The target is a MazF protein from Desulfurellales, annotated as the toxin of a MazE/MazF toxin-antitoxin pair. Its binding site comprised a short helix, the loop following it, and parts of neighbouring strands. The binder was an antibody Fv, with its heavy chain (HC) and light chain (LC) each numbered sequentially. All structures and outcomes described here were computed, and none was measured.

Target sequence: MTRYSFGDIVIIGFPFTNMNNAVMRPAMVLVDIGDEDVIVCKITSQKRDVDTDLYINNWRDKGLLRQSYVRLSKIATLNRKDIKKKMDRLNEEDIEKAKDILRKLLEL

Starting design: VH: EVQLVESGGGLVQPGGSLRLSCAASGFSVSNFPIHWVRQAPGQGLEWVAYIDADSGRTSYADSVKGRFTISADTSKNTAYLQMNSLRAEDTAVYYCARIGFDIDADPMTSYLYYWGQGTLVTVSS VL: DIQMTQSPSSLSASVGDRVTITCRASQSIGDGLAWYQQKPGKAPKLLIYSASSLASGVPSRFSGSRSGTDFTLTISSLQPEDFATYYCQQSPSDDNTGTFGQGTKVEIK

This is the structural model for those sequences.
């Protein structure tokens, strides 16, 4: 039984009916509720000039081929079964920055 | 920092065996598949095998099926290539490599981004 | 099985020349193709991924393109450090092999 933590980078997978390949997308974990649900944020390479994106330091080491961002404004709840693998985890500095951005975004 | 270090190469007679090691650091081998790629002297790159340690899935090139076995020890963060029934044509530098992802692709694609330095295997009478 | 046919097998060019290397897939692979550079005694280095995307740290004189199953690596102005062998590779996945082209040796005159 895998538990996810804030700042974990995971691969989300969707099976295809007509092909052997799954559609995979990266995301950052916000919280593992401990039942069937895990809350995540989108990871993207598309830069925006906004305060709610977090640049991922050392993205090369985390399995990404180009500069990438956590889009903290794009939050989703997933079923745990849709998470196929944990890739890595944000470094400590980025985790603290993510928390600061979320506090401001959520007016906490 | 991601690093891969191959070891275990050497000189071996035809029909012999060797086990290559790929020691990984900066990531967990349970999180990323490890690939083996070889290059015979003066020749091109040939994909050999892959292991996804998390799922236990493996795949082999036809040229090595039944003779080579890929495995991983996640407690040592190391992948292995057991090579049996070695032939002269198995003479090559053997590289291990780890993927990186293009998250902009639909579906997402992967490419061999991190490579070790290689270890030489010579199969000769 | 997908075969990757690379051409030419070798070429010689002068510094400043435009160099073009091609790779043909035996069936459609979409944009799922990489180009690698390998210098003597060294491991391969990823140059281009997804047919046309430049890997981090790769000079902008390198570019890649696709037309159907035909892929092209272009060096717009060849430099002395570009002496190397270049390989294309189909993107590996859980369900297929990552087949390499035969390689193109680029020699600087």
């Amino acid at each position: 039984m895998t538990r996810y933590s804030f700042g974990d980078i995971v691969i989300i997978g969707f099976p295809f009916t007509n092909m052997n390949n799954a559609v995979m997308r990266p995301a950052m974990v916000l919280v593992d509720i401990g039942d069937e649900d895990v809350i995540v944020c989108k990871i993207t390479s598309q830069k925006r000039d906004v305060d709610t994106d977090l640049y991922i330091n050392n993205w090369r080491d985390k399995g990404l081929l180009r500069q990438s961002y956590v889009r903290l404004s794009k939050i989703a709840t997933l079923n745990r079964k849709d998470i196929k693998k944990k890739m890595d985890r944000l470094n400590e500095e980025d985790i603290e920055k993510a928390k600061d951005i979320l506090r401001k975004l959520l007016e906490l | 920092e991601v690093q891969l270090v191959e070891s275990g190469g050497g000189l071996v007679q035809p029909g012999g065996s060797l086990r290559l090691s790929c020691a990984a650091s900066g990531f967990s081998v349970s999180n990323f598949p490890i690939h083996w790629v070889r290059q015979a002297p003066g020749q091109g790159l040939e994909w050999v095998a892959y292991i996804d340690a998390d799922s236990g899935r493996t795949s082999y090139a036809d040229s090595v099926k039944g003779r080579f076995t890929i495995s991983a020890d996640t407690s040592k963060n190391t992948a292995y290539l057991q090579m049996n029934s070695l032939r002269a044509e198995d003479t090559a530098v053997y590289y291990c490599a780890r993927i990186g992802f293009d998250i902009d692709a639909d579906p997402m694609t992967s490419y061999l981004y991190y490579w070790g330095q290689g270890t030489l295997v010579t199969v000769s009478s | 099985d997908i075969q990757m046919t690379q051409s030419p097998s070798s070429l010689s060019a002068s510094v400043g020349d435009r160099v073009t290397i091609t790779c043909r897939a035996s069936q459609s692979i979409g944009d799922g193709l990489a180009w690698y550079q390998q210098k003597p005694g060294k491991a391969p280095k990823l140059l281009i991924y997804s047919a046309s995307s430049l890997a981090s740290g790769v000079p902008s004189r390198f570019s890649g393109s696709r037309s159907g199953t035909d892929f092209t690596l272009t060096i717009s102005s060849l430099q002395p450090e570009d002496f190397a062998t270049y390989y294309c590779q189909q993107s590996p996945s859980d369900d297929n092999t990552g087949t390499f082209g035969q390689g193109t040796k680029v020699e600087i005159k």

The first round introduced HC D52V, removing a CDR-H2 salt bridge to target K85. Carrying this swap, the binder was predicted to bind worse than the starting design, which was retained. The valine made no lasting contact, and was probably too short to offer the lysine anything in place of the charge.

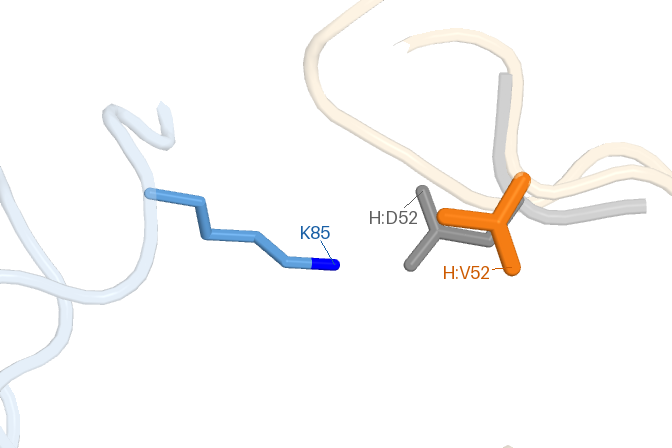
HC D52V beside target K85, with the old side chain gray, the new one orange and the target blue. These views use one predicted model apiece and draw its polar contacts as dashes; only those that persist from model to model count as bonds in the text.

Round 2 made HC F101Y in CDR-H3, where the phenylalanine lay against target M87 and formed main-chain hydrogen bonds with G63 and L65. After the swap, predicted affinity was much higher, and this became the best design so far. The tyrosine kept those contacts and reached target I11, while HC Y114 settled against D61. Fuller coverage of the hydrophobic patch may have helped, although the contacts hardly explain so large a gain.

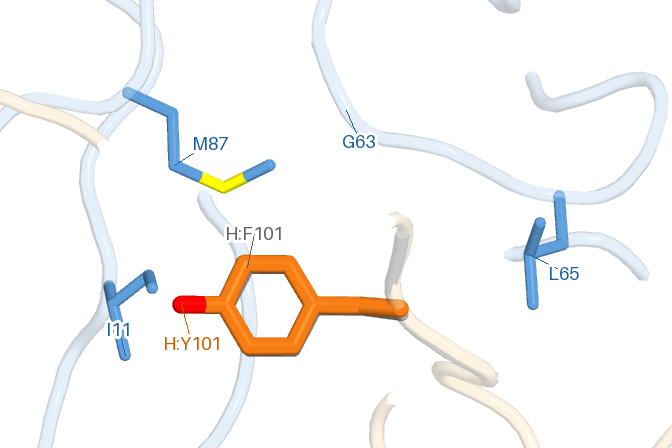
HC F101Y with target I11, G63, L65 and M87.

Round 3 examined HC S30T/N31D/A105V. In CDR-H1, HC S30 grazed target K85 and HC N31 rested on K86, while HC A105 had no persistent contact. Predicted binding was greatly diminished, and the swaps were dropped. No reliable binding geometry emerged, leaving the cause unresolved.

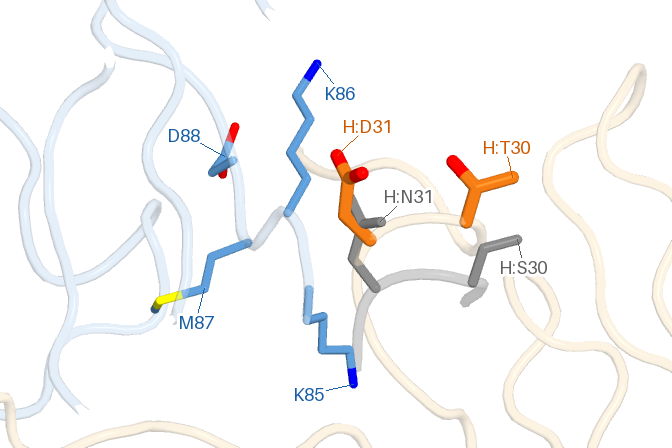
HC S30T/N31D with target K85, K86, M87 and D88.

In round 4, HC G100N/Y101F/L112M replaced a glycine that only brushed target G63 and L65, the tyrosine on I11 and M87, and a leucine with no stable contact. The combination made the binder bind better in the model, and all three swaps were carried forward. HC N100 hydrogen-bonded to the backbone of target R60 and L64 and fitted against G63, L64 and L65, and HC R98 gained a bond to the R60 backbone. HC F101 preserved the tyrosine's contacts, and HC M112 made none. A small amide suits exposed backbone, so the asparagine was the likeliest contributor, though it was not tested alone.

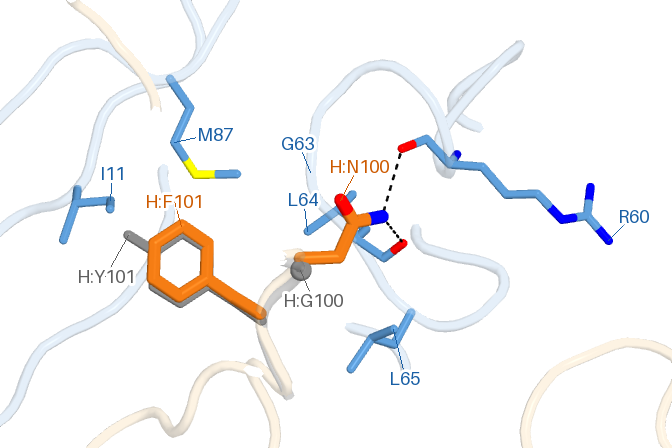
HC G100N/Y101F with target I11, R60, G63, L64, L65 and M87.

Round 5 combined HC F32N with LC Y49I/S56I. HC F32 covered target G63 and M87, LC Y49 lay on L65 and hydrogen-bonded to R66, and LC S56 touched W59 and bonded to R60. With these swaps, the binder was expected to bind far worse than the best design so far. The isoleucines kept nonpolar contact but could not hydrogen-bond. HC N32 bonded to the M87 backbone, while HC N31 lost its hold there. Lost aromatic packing and lost polar bonds may both have mattered.

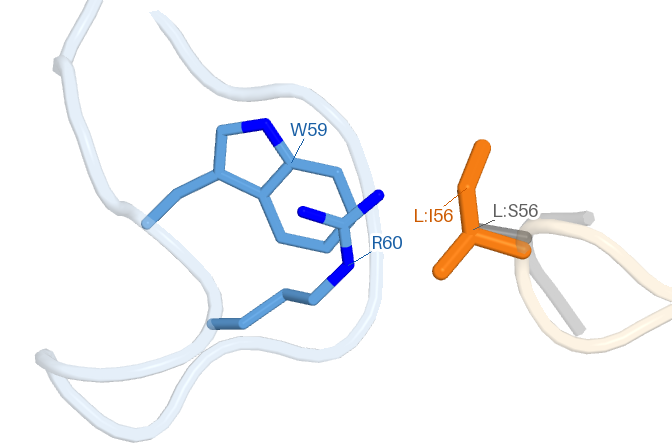
LC S56I with target W59 and R60.

Round 6 paired HC F32Y/I103L with LC S53I. HC F32 again lay over target G63 and M87, HC I103 sat against P26, T44 and L64, and LC S53 hydrogen-bonded to R66. Afterwards, the computed affinity was much lower. HC Y32 added bonds to the target backbone, but HC L103 shifted toward I11 and M87, LC I53 scarcely reached R66, and HC F101 lost its main-chain bond to L65. The differently branched leucine may have unseated CDR-H3.

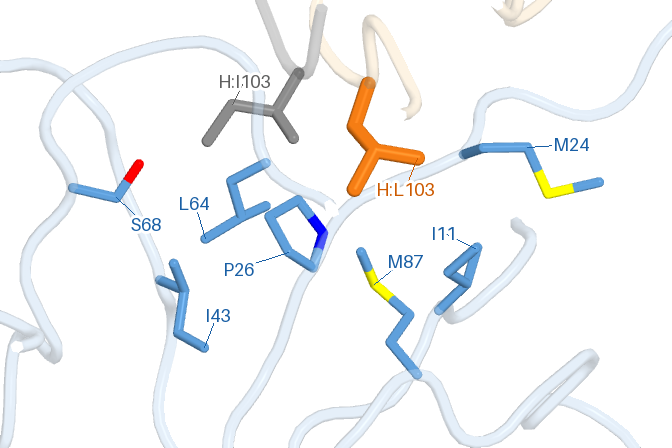
HC I103L with target I11, M24, P26, I43, L64, S68 and M87.

Round 7 tested HC F32Y/Y111D/Y113E. Besides the ring on target G63 and M87, this altered two tyrosines flanking L65, of which HC Y113 also lay against and hydrogen-bonded to R60. Modelled binding was sharply reduced. HC E113 formed a salt bridge with R60 and HC Y32 bonded to the K62 and G63 backbone, but HC D111 nearly left L65, and HC R98 and LC S56 lost their bonds to R60. Acids were probably poor neighbours for the exposed leucine.

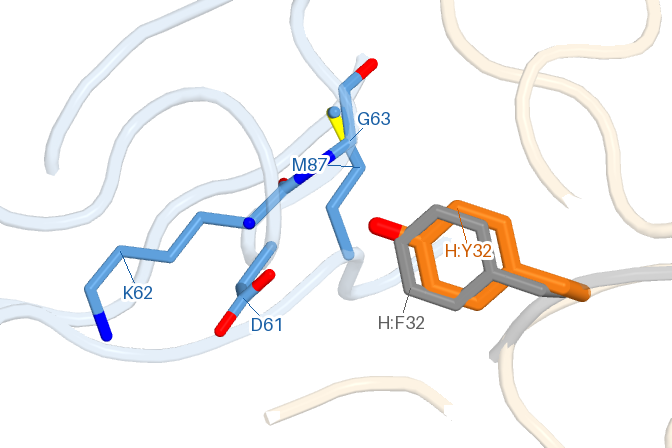
HC F32Y with target D61, K62, G63 and M87.

In round 8, HC N100H/F101E/Y113I changed the asparagine bonded to the target R60 and L64 backbone, the ring on I11 and M87, and the tyrosine on R60 and L65. These swaps made predicted binding far worse, with no dependable docked arrangement. A carboxylate on the hydrophobic patch was one plausible cause.

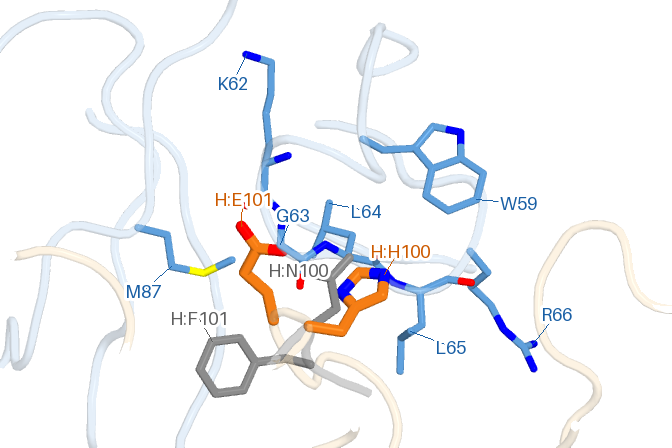
HC N100H/F101E laid onto the earlier design's pose, with target W59, K62, G63, L64, L65, R66 and M87.

Round 9 made the single swap HC R98E, at an arginine hydrogen-bonded to the backbone of target R60 and D61. Carrying it, the binder was predicted to bind far worse than the best design so far, and could not be placed with confidence. Glutamate cannot donate hydrogen bonds to backbone carbonyls, and its charge was probably unwelcome near D61.

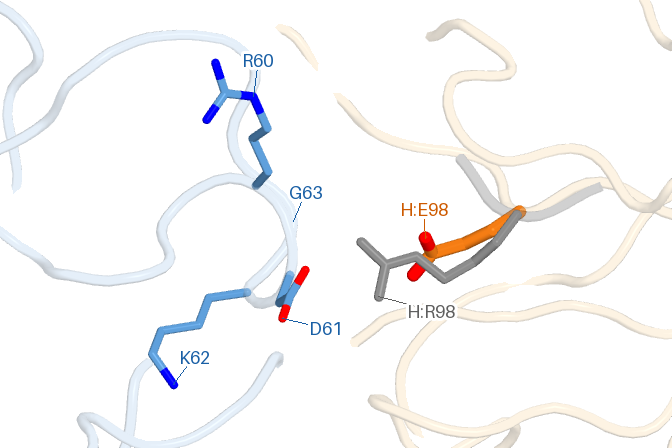
HC R98E laid onto the earlier design's pose, with target R60, D61, K62 and G63.

Round 10 introduced HC F101M, replacing the residue that spanned target I11 and M87 and bonded through its main chain to G63 and L65. After this swap, predicted affinity was about the same, and the phenylalanine was kept. Methionine retained only the M87 contact and the G63 bond, suggesting that a flexible hydrophobic chain could serve here without reaching I11.

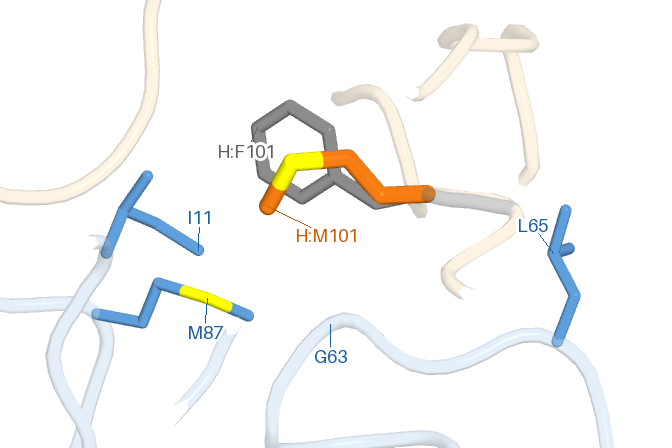
HC F101M with target I11, G63, L65 and M87.

Round 11 examined HC I103P/Y113R with LC Y49Q. HC I103 contacted target P26, T44 and L64, HC Y113 contacted R60 and L65, and LC Y49 linked L65 and R66. Computed binding was strongly diminished. The proline touched only P26, and HC R113 left L65 and brought positive charge close to R60. LC Q49 bonded to the L65 backbone instead of R66, whose salt bridge passed from HC D104 to HC D102. Reduced packing and charge repulsion probably contributed.

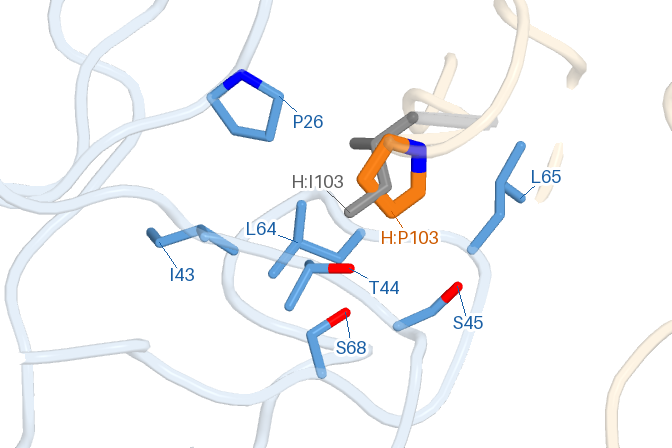
HC I103P with target P26, I43, T44, S45, L64, L65 and S68.

Round 12 made LC Y49H alone, at the framework tyrosine that rested on target L65 and hydrogen-bonded to R66. The swap made the binder bind worse in the prediction, and was not kept. Histidine still touched L65 but made no bond to R66. Its smaller, more polar ring may also have covered the leucine less well.

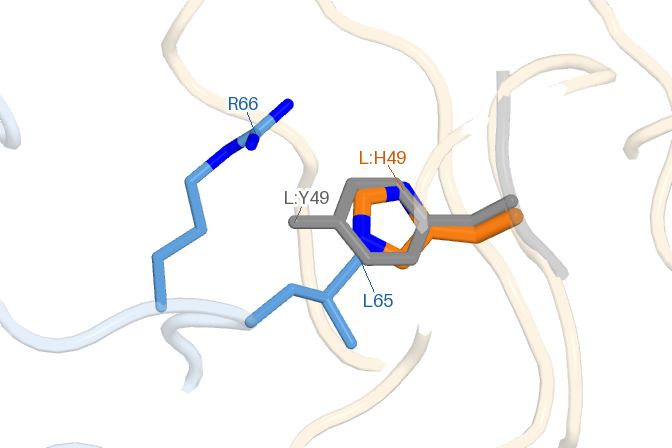
LC Y49H with target L65 and R66.

In round 13, HC N100L/D104T/Y114Q removed three sets of polar contacts. HC N100 bonded to the target R60 and L64 backbone, HC D104 to S45 and, by a salt bridge, R66, and HC Y114 lay against and bonded to R60 and D61. With these swaps, the binder was expected to bind far worse than the best design so far. HC L100 and HC T104 packed without hydrogen bonding, and HC Q114 hardly met R60. Nonpolar contact and a new salt bridge from HC D102 to R66 apparently did not compensate.

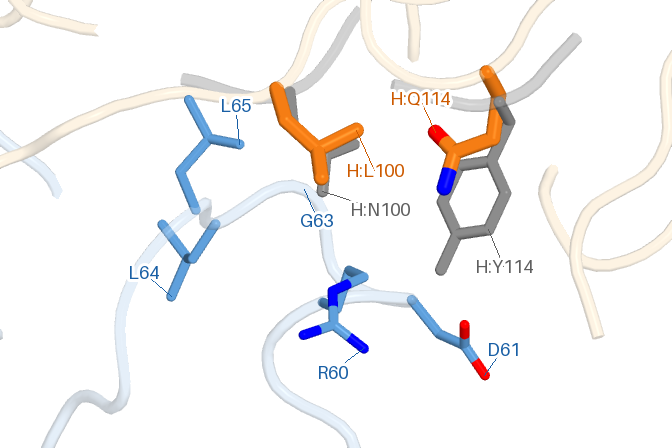
HC N100L/Y114Q with target R60, D61, G63, L64 and L65.

Round 14 applied HC D52E/N100Y/F101I to the aspartate paired with target K85, the asparagine tucked against G63 to L65, and the ring on I11 and M87. Afterwards, predicted affinity was much lower, and no convincing complex was obtained. Tyrosine may have been too bulky for the asparagine's place, but the swaps could not be separated.

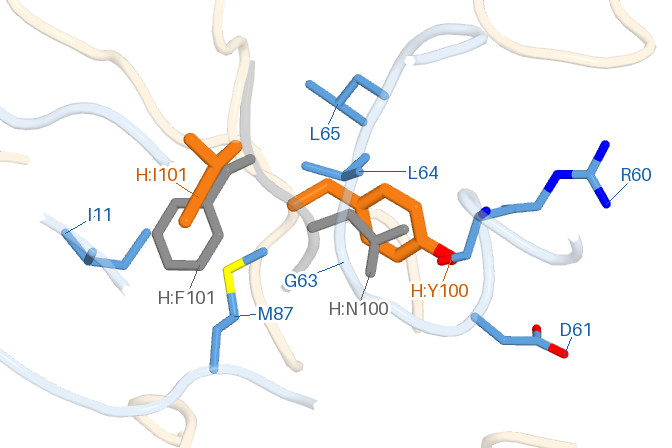
HC N100Y/F101I with target I11, R60, D61, G63, L64, L65 and M87.

Round 15 examined HC S30T/D52W/F101Y. HC S30 skimmed target K85, HC D52 formed the salt bridge with it, and HC F101 covered I11 and M87. Predicted binding was enhanced, and this became the best design so far. HC W52 packed against K85, HC Y101 kept the phenylalanine's contacts, and HC T30 had no steady partner. LC Y49 lost its bond to R66, which was therefore apparently dispensable. Unlike valine, a broad indole can lie along a lysine's aliphatic chain, though the tyrosine, favorable alone in round 2, may equally have supplied the gain.

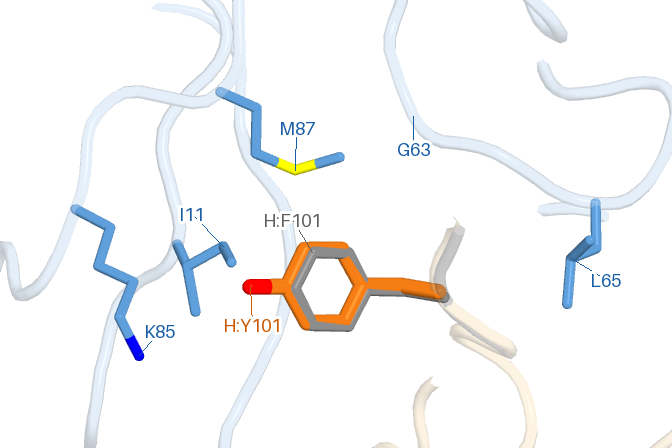
HC F101Y with target I11, G63, L65, K85 and M87.

Round 16 joined HC Y101R/D104Y with LC S56G. HC Y101 lay on target I11 and M87, HC D104 held S45 and R66, and LC S56 contacted W59 and R60. The swaps made modelled binding far worse and left the binder without a credible placement. Putting a charge on the hydrophobic patch while removing the acid paired with R66 was a possible explanation.

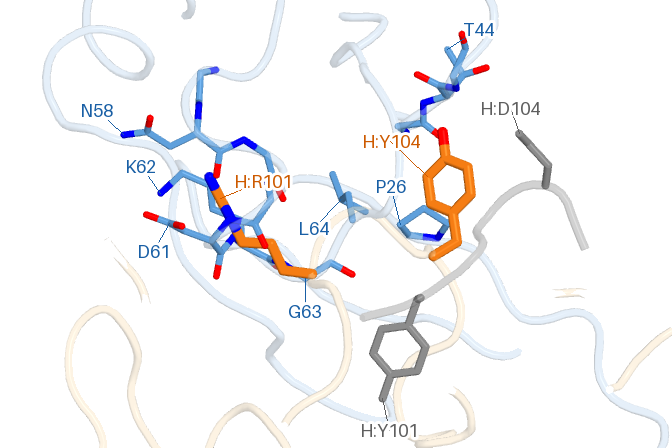
HC Y101R/D104Y laid onto the earlier design's pose, with target P26, I43, T44, S45 and N57 through L64.

The best design overall came from round 15 and differed from the start by HC S30T/D52W/G100N/F101Y/L112M. It was predicted to bind far better than the starting design, with a confidently modelled interface.

Final design: VH: EVQLVESGGGLVQPGGSLRLSCAASGFSVTNFPIHWVRQAPGQGLEWVAYIWADSGRTSYADSVKGRFTISADTSKNTAYLQMNSLRAEDTAVYYCARINYDIDADPMTSYMYYWGQGTLVTVSS VL: DIQMTQSPSSLSASVGDRVTITCRASQSIGDGLAWYQQKPGKAPKLLIYSASSLASGVPSRFSGSRSGTDFTLTISSLQPEDFATYYCQQSPSDDNTGTFGQGTKVEIK

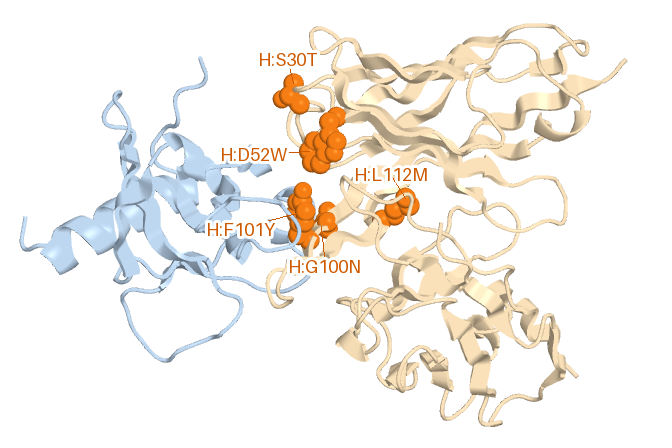
The final complex, with the target pale blue, the binder pale orange and side chains that differ from the start as orange spheres.

Taken together, the predictions favored a binder whose CDR-H3 gripped the backbone of the target's R60 to L65 segment, using arginine at HC 98, a small amide at HC 100, tyrosine at HC 114 and the main chain of HC 101. Around these bonds they favored hydrophobic cover: tyrosine at HC 101 over I11 and M87, with phenylalanine or methionine also tolerated, phenylalanine at HC 32, isoleucine at HC 103 against P26, and tyrosines at HC 111, HC 113 and LC 49 around L65. At the edges, the best design kept HC D104 paired with target R66 and LC S56 bonded to R60, while K85 accepted either an aspartate or a tryptophan at HC 52.

Single swaps argued against glutamate at HC 98, valine at HC 52 and histidine at LC 49. Less certainly, because the evidence came from combined swaps, the predictions disfavored charges on the I11 and M87 patch or beside L65, bulky residues at HC 100, reshaping HC 103, and trading hydrogen-bonding side chains for nonpolar ones along the R60 to R66 stretch.